Client: Which surface of the target does my nanobody cover?

Consultant: A mostly helical patch on an eCIS core domain-containing protein from Rhodobacterales. All structures here are computed, and so is every verdict on binding; nothing is measured.

Client: The target sequence is: MPISAEEIAAKVEATKGRKAKRRKLTSEPEGTKGKKLPSDLRKGLEAHFGSKLSKVKVHIGGNAKDLCKELRAKAFTIGNDLYLARPASAKDNNLLVHELAHVLQQGRGRMPKPRDGQALVSK

My starting binder is: EVQLVESGGGVVQPGGSLRLSCVASRITFSSVNMAWYRQTPGNQRDWLATINKNGYTVYADSVKGRFTVSRDNAKNTVYLQMNSLRPEDTALYYCRDWTNDYWGQGTLVTVSS

Computed backbone of the complex, before any changes:
């Protein structure tokens, strides 16, 4: 489902400037399958934030669901990697924009560098 | 500390135009994304337009085609050109350094006969 740059900008603004928060994990993500962001979503986010997001990967499977449960979150981010509890969420543009908007606000328009054993969550 | 100062507000007739300016100090202006918002009494600030550090622009549907955001990095200034103004555009207009989350004090625009 295509999403316009204007719709992406409006969804980013709906986050009200709330930043993602760092939470510690007990283990590393393993066994996931990563895919690039859908191109219309990536282009809209790049237009709004002024950064390249071609390295961003959306991960499903492996232990991602268990780690999301540990964090009490639907998704979490480490570096350029966004991990989702549910595979169907990878096609949910509203969730992806919501999570990435908080992460990109934490990183001042860029994906923040990973820190040892920590993930970013938006709640 | 960072300061953002809006100017150019005033009273204008419906159908008229105004150009707002926002001058930033104590920031690396070329590296930040800037945005314009407006606020009416009793309501939250409404996003209008964003111009990213590379000059790309996006607009809210309510102002698309009537408002144009631009920037002059040499002057540390972002502009909002407002055309075809309507009474519902009456509001306090704010600029924001979106990247670092700083806000200006606002400039009042009144569209009235």
């Amino acid at each position: 489902m295509p999403i316009s740059a204007e719709e992406i900008a409006a969804k980013v603004e709906a986050t009200k400037g709330r930043k993602a928060k760092r939470r510690k994990l007990t283990s590393e993500p393993e066994g996931t399958k990563g895919k690039k962001l859908p191109s219309d979503l990536r282009k809209g986010l790049e237009a709004h934030f002024g950064s390249k997001l071609s390295k961003v990967k959306v991960h499903i499977g492996g232990n991602a669901k268990d780690l999301c449960k540990e964090l009490r979150a639907k998704a979490f981010t480490i570096g350029n990697d966004l991990y989702l509890a549910r595979p169907a969420s990878a096609k949910d543009n509203n969730l992806l924009v919501h999570e990435l908007a908080h992460v990109l606000q934490q990183g001042r328009g860029r994906m923040p560098k990973p820190r040892d054993g920590q993930a970013l969550v938006s709640k | 500390e960072v300061q953002l100062v809006e100017s150019g507000g005033g009273v204008v007739q419906p159908g008229g135009s105004l150009r707002l300016s926002c001058v930033a100090s104590r920031i690396t202006f070329s590296s930040v994304n800037m945005a314009w918002y407006r606020q009416t009494p009793g309501n939250q600030r409404d996003w209008l337009a964003t111009i990213n550090k590379n000059g790309y622009t996006v607009y809210a549907d309510s102002v698309k085609g009537r408002f144009t955001v631009s920037r002059d990095n040499a002057k540390n200034t972002v502009y909002l050109q407002m055309n075809s103004l309507r009474p519902e555009d009456t509001a306090l207009y704010y600029c924001r350094d979106w990247t670092n989350d700083y806000w200006g004090q606002g400039t009042l625009v009144t569209v009235s006969s």

Numbering runs sequentially along each chain, without an antibody scheme, and the reference is the best design so far. In CDR2, binder V58 rests on target A5 and A9. Would ordering V58->L give me a better binder?

Consultant: Yes, a much better one, by prediction. Leucine keeps target A5 and trades A9 for G44 and A47. Its extra reach probably lets it cover these small residues on two helices. This becomes the reference.

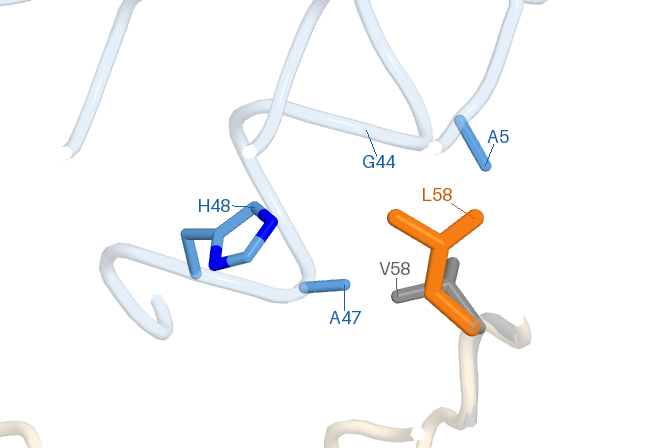
V58->L beside target A5, G44, A47 and H48, with the old side chain gray, the new one orange and target residues blue. Each close-up shows one of several predicted models, with close polar atoms joined by dashes; the text follows the consensus of the predictions, so the two can differ.

Client: Binder N52 hydrogen-bonds to the target's E46 backbone and lies against A47 and G50, while D101 in CDR3 touches target K16. Could N52->W + D101->Q cost the binder some grip?

Consultant: Yes, the predicted grip loosens sharply, with no reliable pose. Tryptophan may crowd the backbone, and glutamine removes a negative charge beside a lysine, but the two effects cannot be separated.

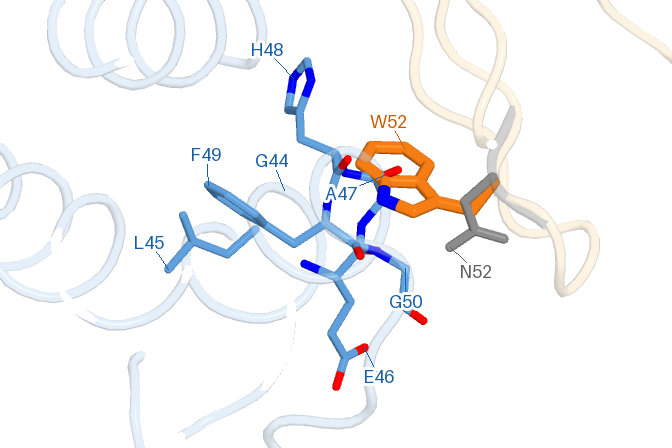
N52->W on the earlier pose, near target E46, A47 and G50.

Client: In CDR3, binder W98 contacts target V12, K16, H48 and F49, and its backbone hydrogen-bonds to K16. Which direction does binding move with W98->Y?

Consultant: Steeply downward in the prediction, and the mutant has no dependable placement. Tyrosine's single ring probably cannot span this patch as tryptophan's two do.

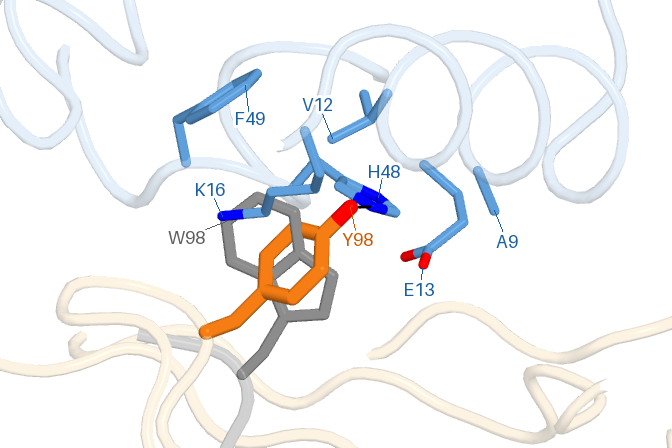
W98->Y among target V12, K16, H48 and F49.

Client: Binder N52 has its bond to the target's E46 backbone, and Y59 only grazes target A5. Briefly: N52->K + Y59->N and binding?

Consultant: Predicted to impair it badly, leaving the pose uncertain. Lysine may be too long to reproduce asparagine's bond, though the substitution at 59 could contribute.

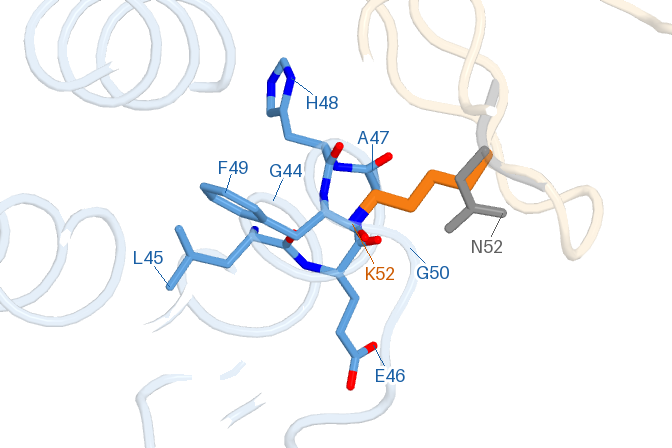
N52->K on the earlier pose, near target E46, A47 and G50.

Client: Binder T50 leans on target H48, and L58 on A5, G44 and A47. Does T50->L + L58->T lose or gain affinity relative to the reference?

Consultant: It loses a great deal of predicted affinity, and no convincing complex emerges. Position 50 gives up a hydroxyl beside the histidine, while 58 becomes shorter and more polar. Either could be responsible.

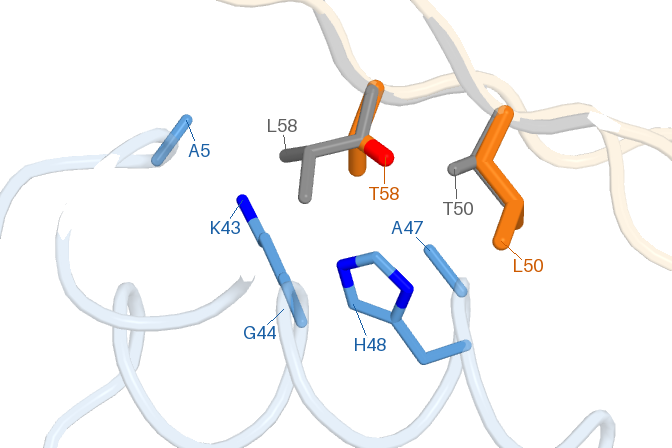
T50->L + L58->T on the earlier pose, near target A5, G44, A47 and H48.

Client: Binder L58 covers those same small residues. R96 forms a salt bridge with target E13 and touches the like-charged K16. Is L58->K + R96->Q predicted to be an improvement?

Consultant: No, a long step backward, without a trustworthy pose. Putting charge on a nonpolar patch and removing a salt bridge are both plausible causes.

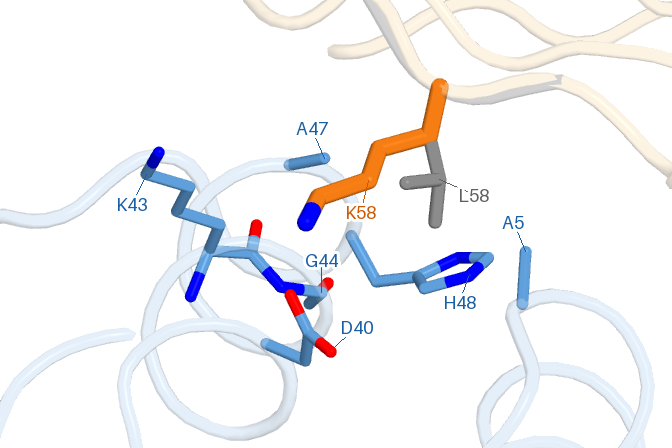
L58->K on the earlier pose, near target A5, G44 and A47.

Client: Binder Y56, in CDR2, makes no lasting contact with the target. Would ordering Y56->L give me a better binder than I have now?

Consultant: Yes, the prediction is a better binder. Leucine settles against target E46 and A47, so its branched shape seems to fit this helix where the ring did not. The reference now carries V58->L + Y56->L.

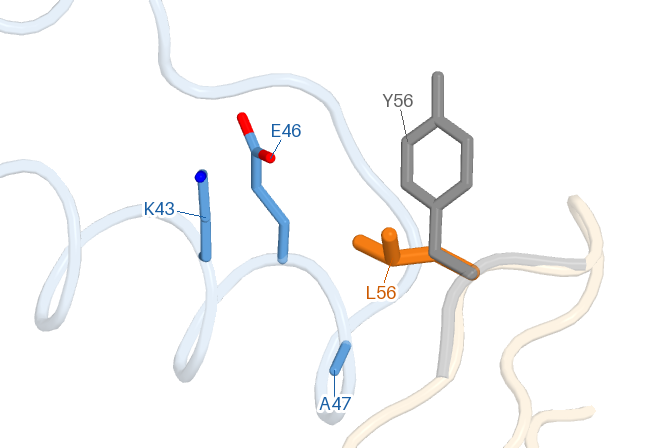
Y56->L beside target K43, E46 and A47.

Client: In CDR1, binder N33 hydrogen-bonds to the backbone of target H48 and F49. Could N33->S weaken the grip?

Consultant: Yes, the modelled grip is far weaker, and the binder finds no clear position. Serine is shorter and may not make the same bonds in this setting.

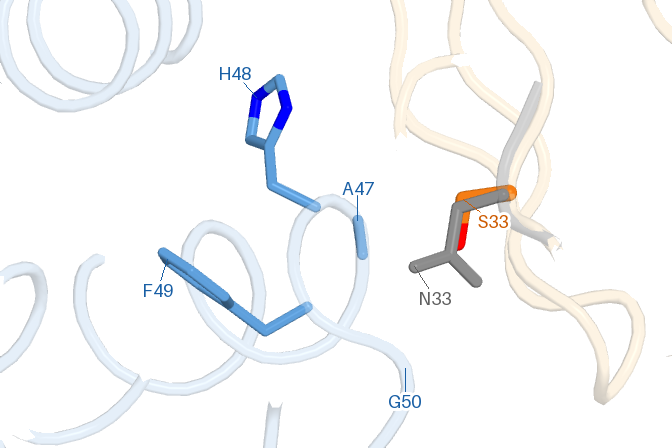
N33->S on the earlier pose, near target H48 and F49.

Client: Binder Y59 just brushes target A5. Which direction does binding move with Y59->H?

Consultant: Nowhere; predicted binding stays about flat. Histidine also only brushes A5. The backbone of binder S62 gains a hydrogen bond to target E6, without evident benefit, so the reference stands.

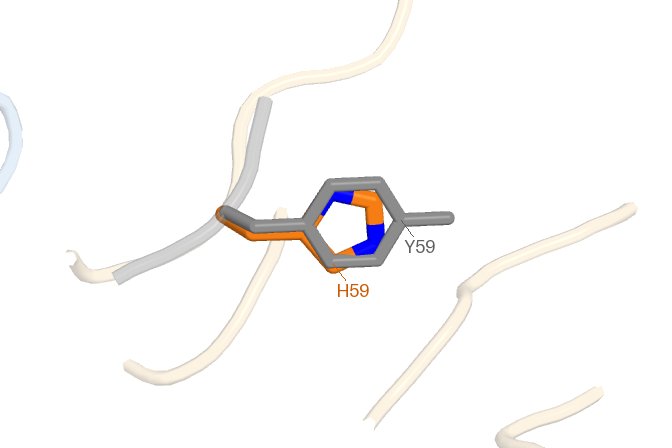
Y59->H, with no target residue close enough to be drawn.

Client: The reference still has N33 bonded to the target's H48 and F49 backbone, and Y59 skimming A5. Briefly: N33->S + Y59->H and binding?

Consultant: Predicted to improve it. Serine bonds to the backbone of target A47 and H48 and rests on H48, while H59 still skims A5. Binder T50 gains a hydrogen bond to target H48, L56 reaches K43 and the S62 backbone bonds to E6, though L58 loses A47. A small shift in seating may suit serine, but the contacts do not explain why it needs H59. Neither substitution helps alone, and both enter the reference.

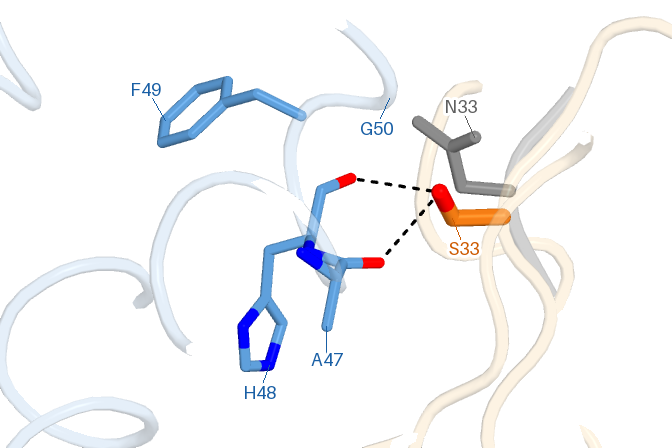
N33->S beside target A47, H48 and F49.

Client: Binder S33 now holds the target's A47 and H48 backbone, and L58 covers A5 and G44. Does S33->T + L58->E lose or gain affinity?

Consultant: It loses heavily in computed affinity, with no credible pose. Glutamate would sit on a surface offering little to balance its charge, and threonine's methyl may crowd the backbone. Neither is tested alone.

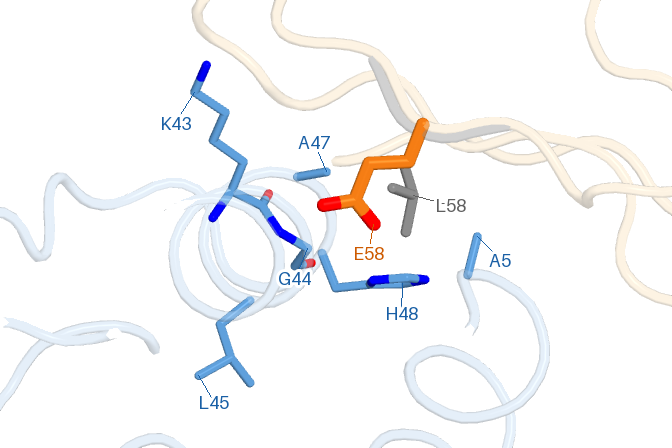
L58->E on the earlier pose, near target A5 and G44.

Client: Binder L56 lies along target K43, E46 and A47, and D101 meets target K16. Is L56->M + D101->I predicted to improve on the reference?

Consultant: No, it is a large step backward, and the pose is unresolved. Flexible methionine may fit less snugly, or the missing charge near K16 may matter. Both mutants lacking D101 fare poorly, but each carries another substitution.

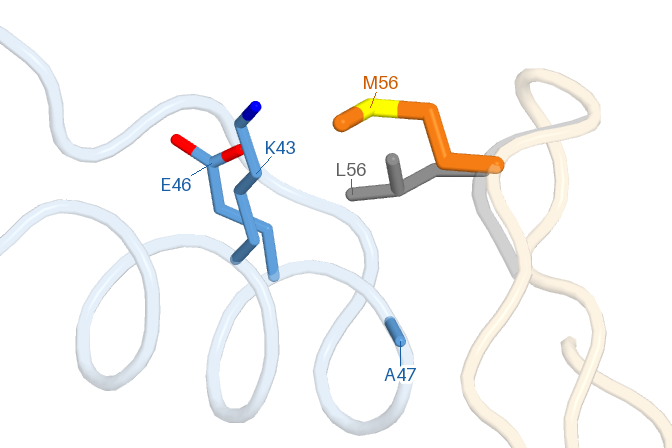
L56->M on the earlier pose, near target K43, E46 and A47.

Client: Binder N54 has only a glancing contact with target G50. Would ordering N54->G give me a better binder?

Consultant: No, an equivalent one, as predicted. Glycine makes no consistent contact, which suggests the side chain contributes little. The reference keeps N54.

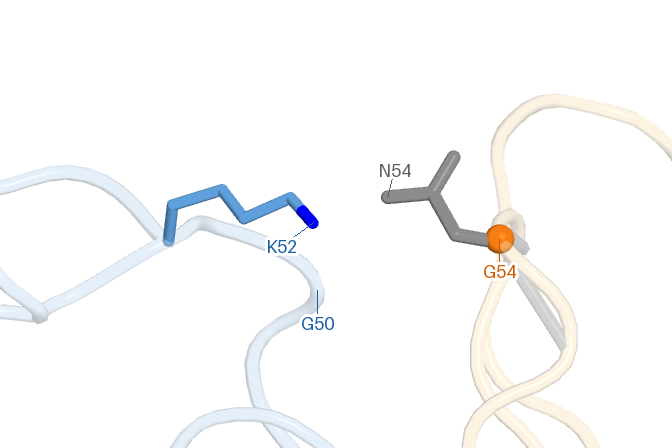
N54->G near target G50 and K52.

Client: In the current reference, binder W98 still spans target V12, K16, H48 and F49. Could W98->Y cost some grip here?

Consultant: Yes, the predicted grip again loosens greatly, and no firm pose remains. The substitutions adopted since the earlier test apparently cannot compensate for the smaller ring.

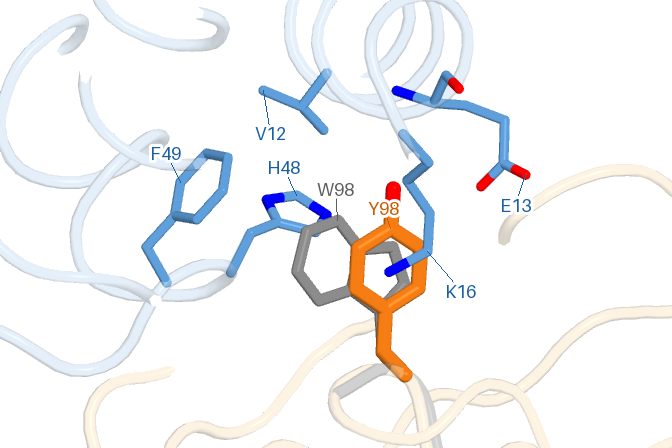
W98->Y on the earlier pose, among target V12, K16, H48 and F49.

Client: Binder R96 pairs with target E13, close to the positive K16. Which direction does binding move with R96->F?

Consultant: Far downward by computation, with no reliable placement. Phenylalanine removes any repulsion from K16 but cannot form the salt bridge, which probably matters more. That also fits the earlier mutant with glutamine here.

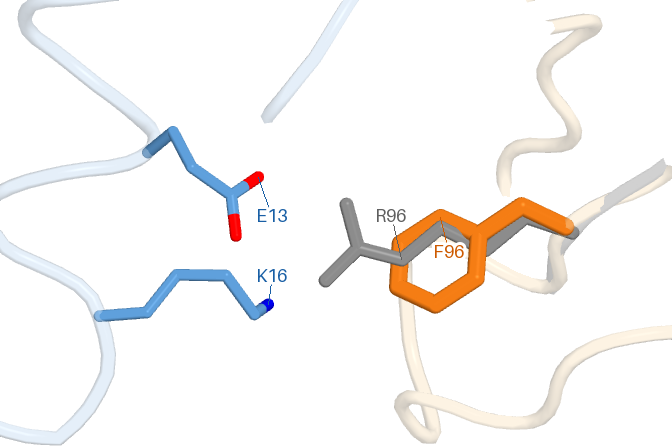
R96->F on the earlier pose, near target E13 and K16.

Client: Binder W98 sits against target V12, K16, H48 and F49. Briefly: W98->L and binding?

Consultant: Predicted to impair it severely, leaving the complex ill-defined. Taken with the tyrosine results, this suggests that neither a nonpolar side chain nor a single ring is enough without tryptophan's breadth.

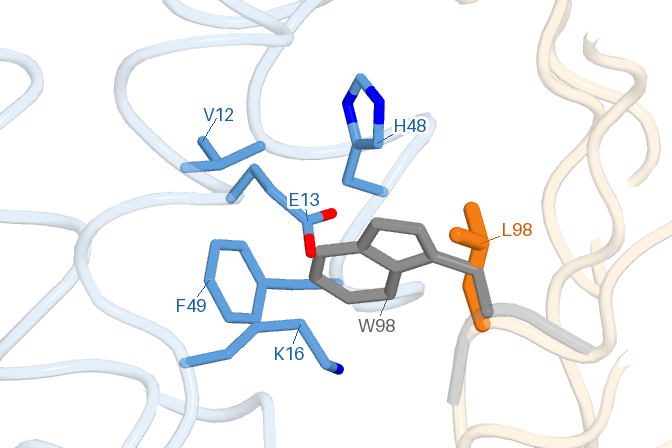
W98->L on the earlier pose, among target V12, K16, H48 and F49.

Client: Which design is best overall?

Consultant: The one with N33->S + Y56->L + L58 in place of V58, together with Y59->H. It is predicted to bind far better than the start, with a confidently modelled interface.

Its sequence is: EVQLVESGGGVVQPGGSLRLSCVASRITFSSVSMAWYRQTPGNQRDWLATINKNGLTLHADSVKGRFTVSRDNAKNTVYLQMNSLRPEDTALYYCRDWTNDYWGQGTLVTVSS

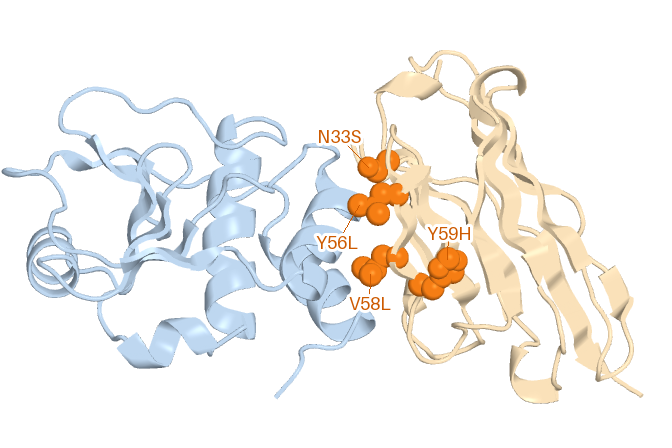
The final complex, with the target pale blue, the binder pale orange and the side chains that differ from the start as orange spheres.

Client: So what does this target want from a binder?

Consultant: The predictions favor tryptophan at binder position 98, across target V12, K16, H48 and F49, and arginine at 96, paired with target E13. They favor leucines at 56 and 58, the first along target K43, E46 and A47, the second over A5 and G44.

Around the end of that second target helix, the models keep small polar side chains: binder N52 and S33 bond to backbone, and T50 to target H48. Serine at 33 is favored only alongside H59. Binder W47 and framework residues 60 to 62 cover the first helix near target E6, while position 54 appears to matter little.

The predictions argue against shrinking binder W98 or removing the charge of R96. More tentatively, since the evidence comes from paired substitutions, avoid polar or charged residues at 58, bulk at 50 or 52, and the loss of D101.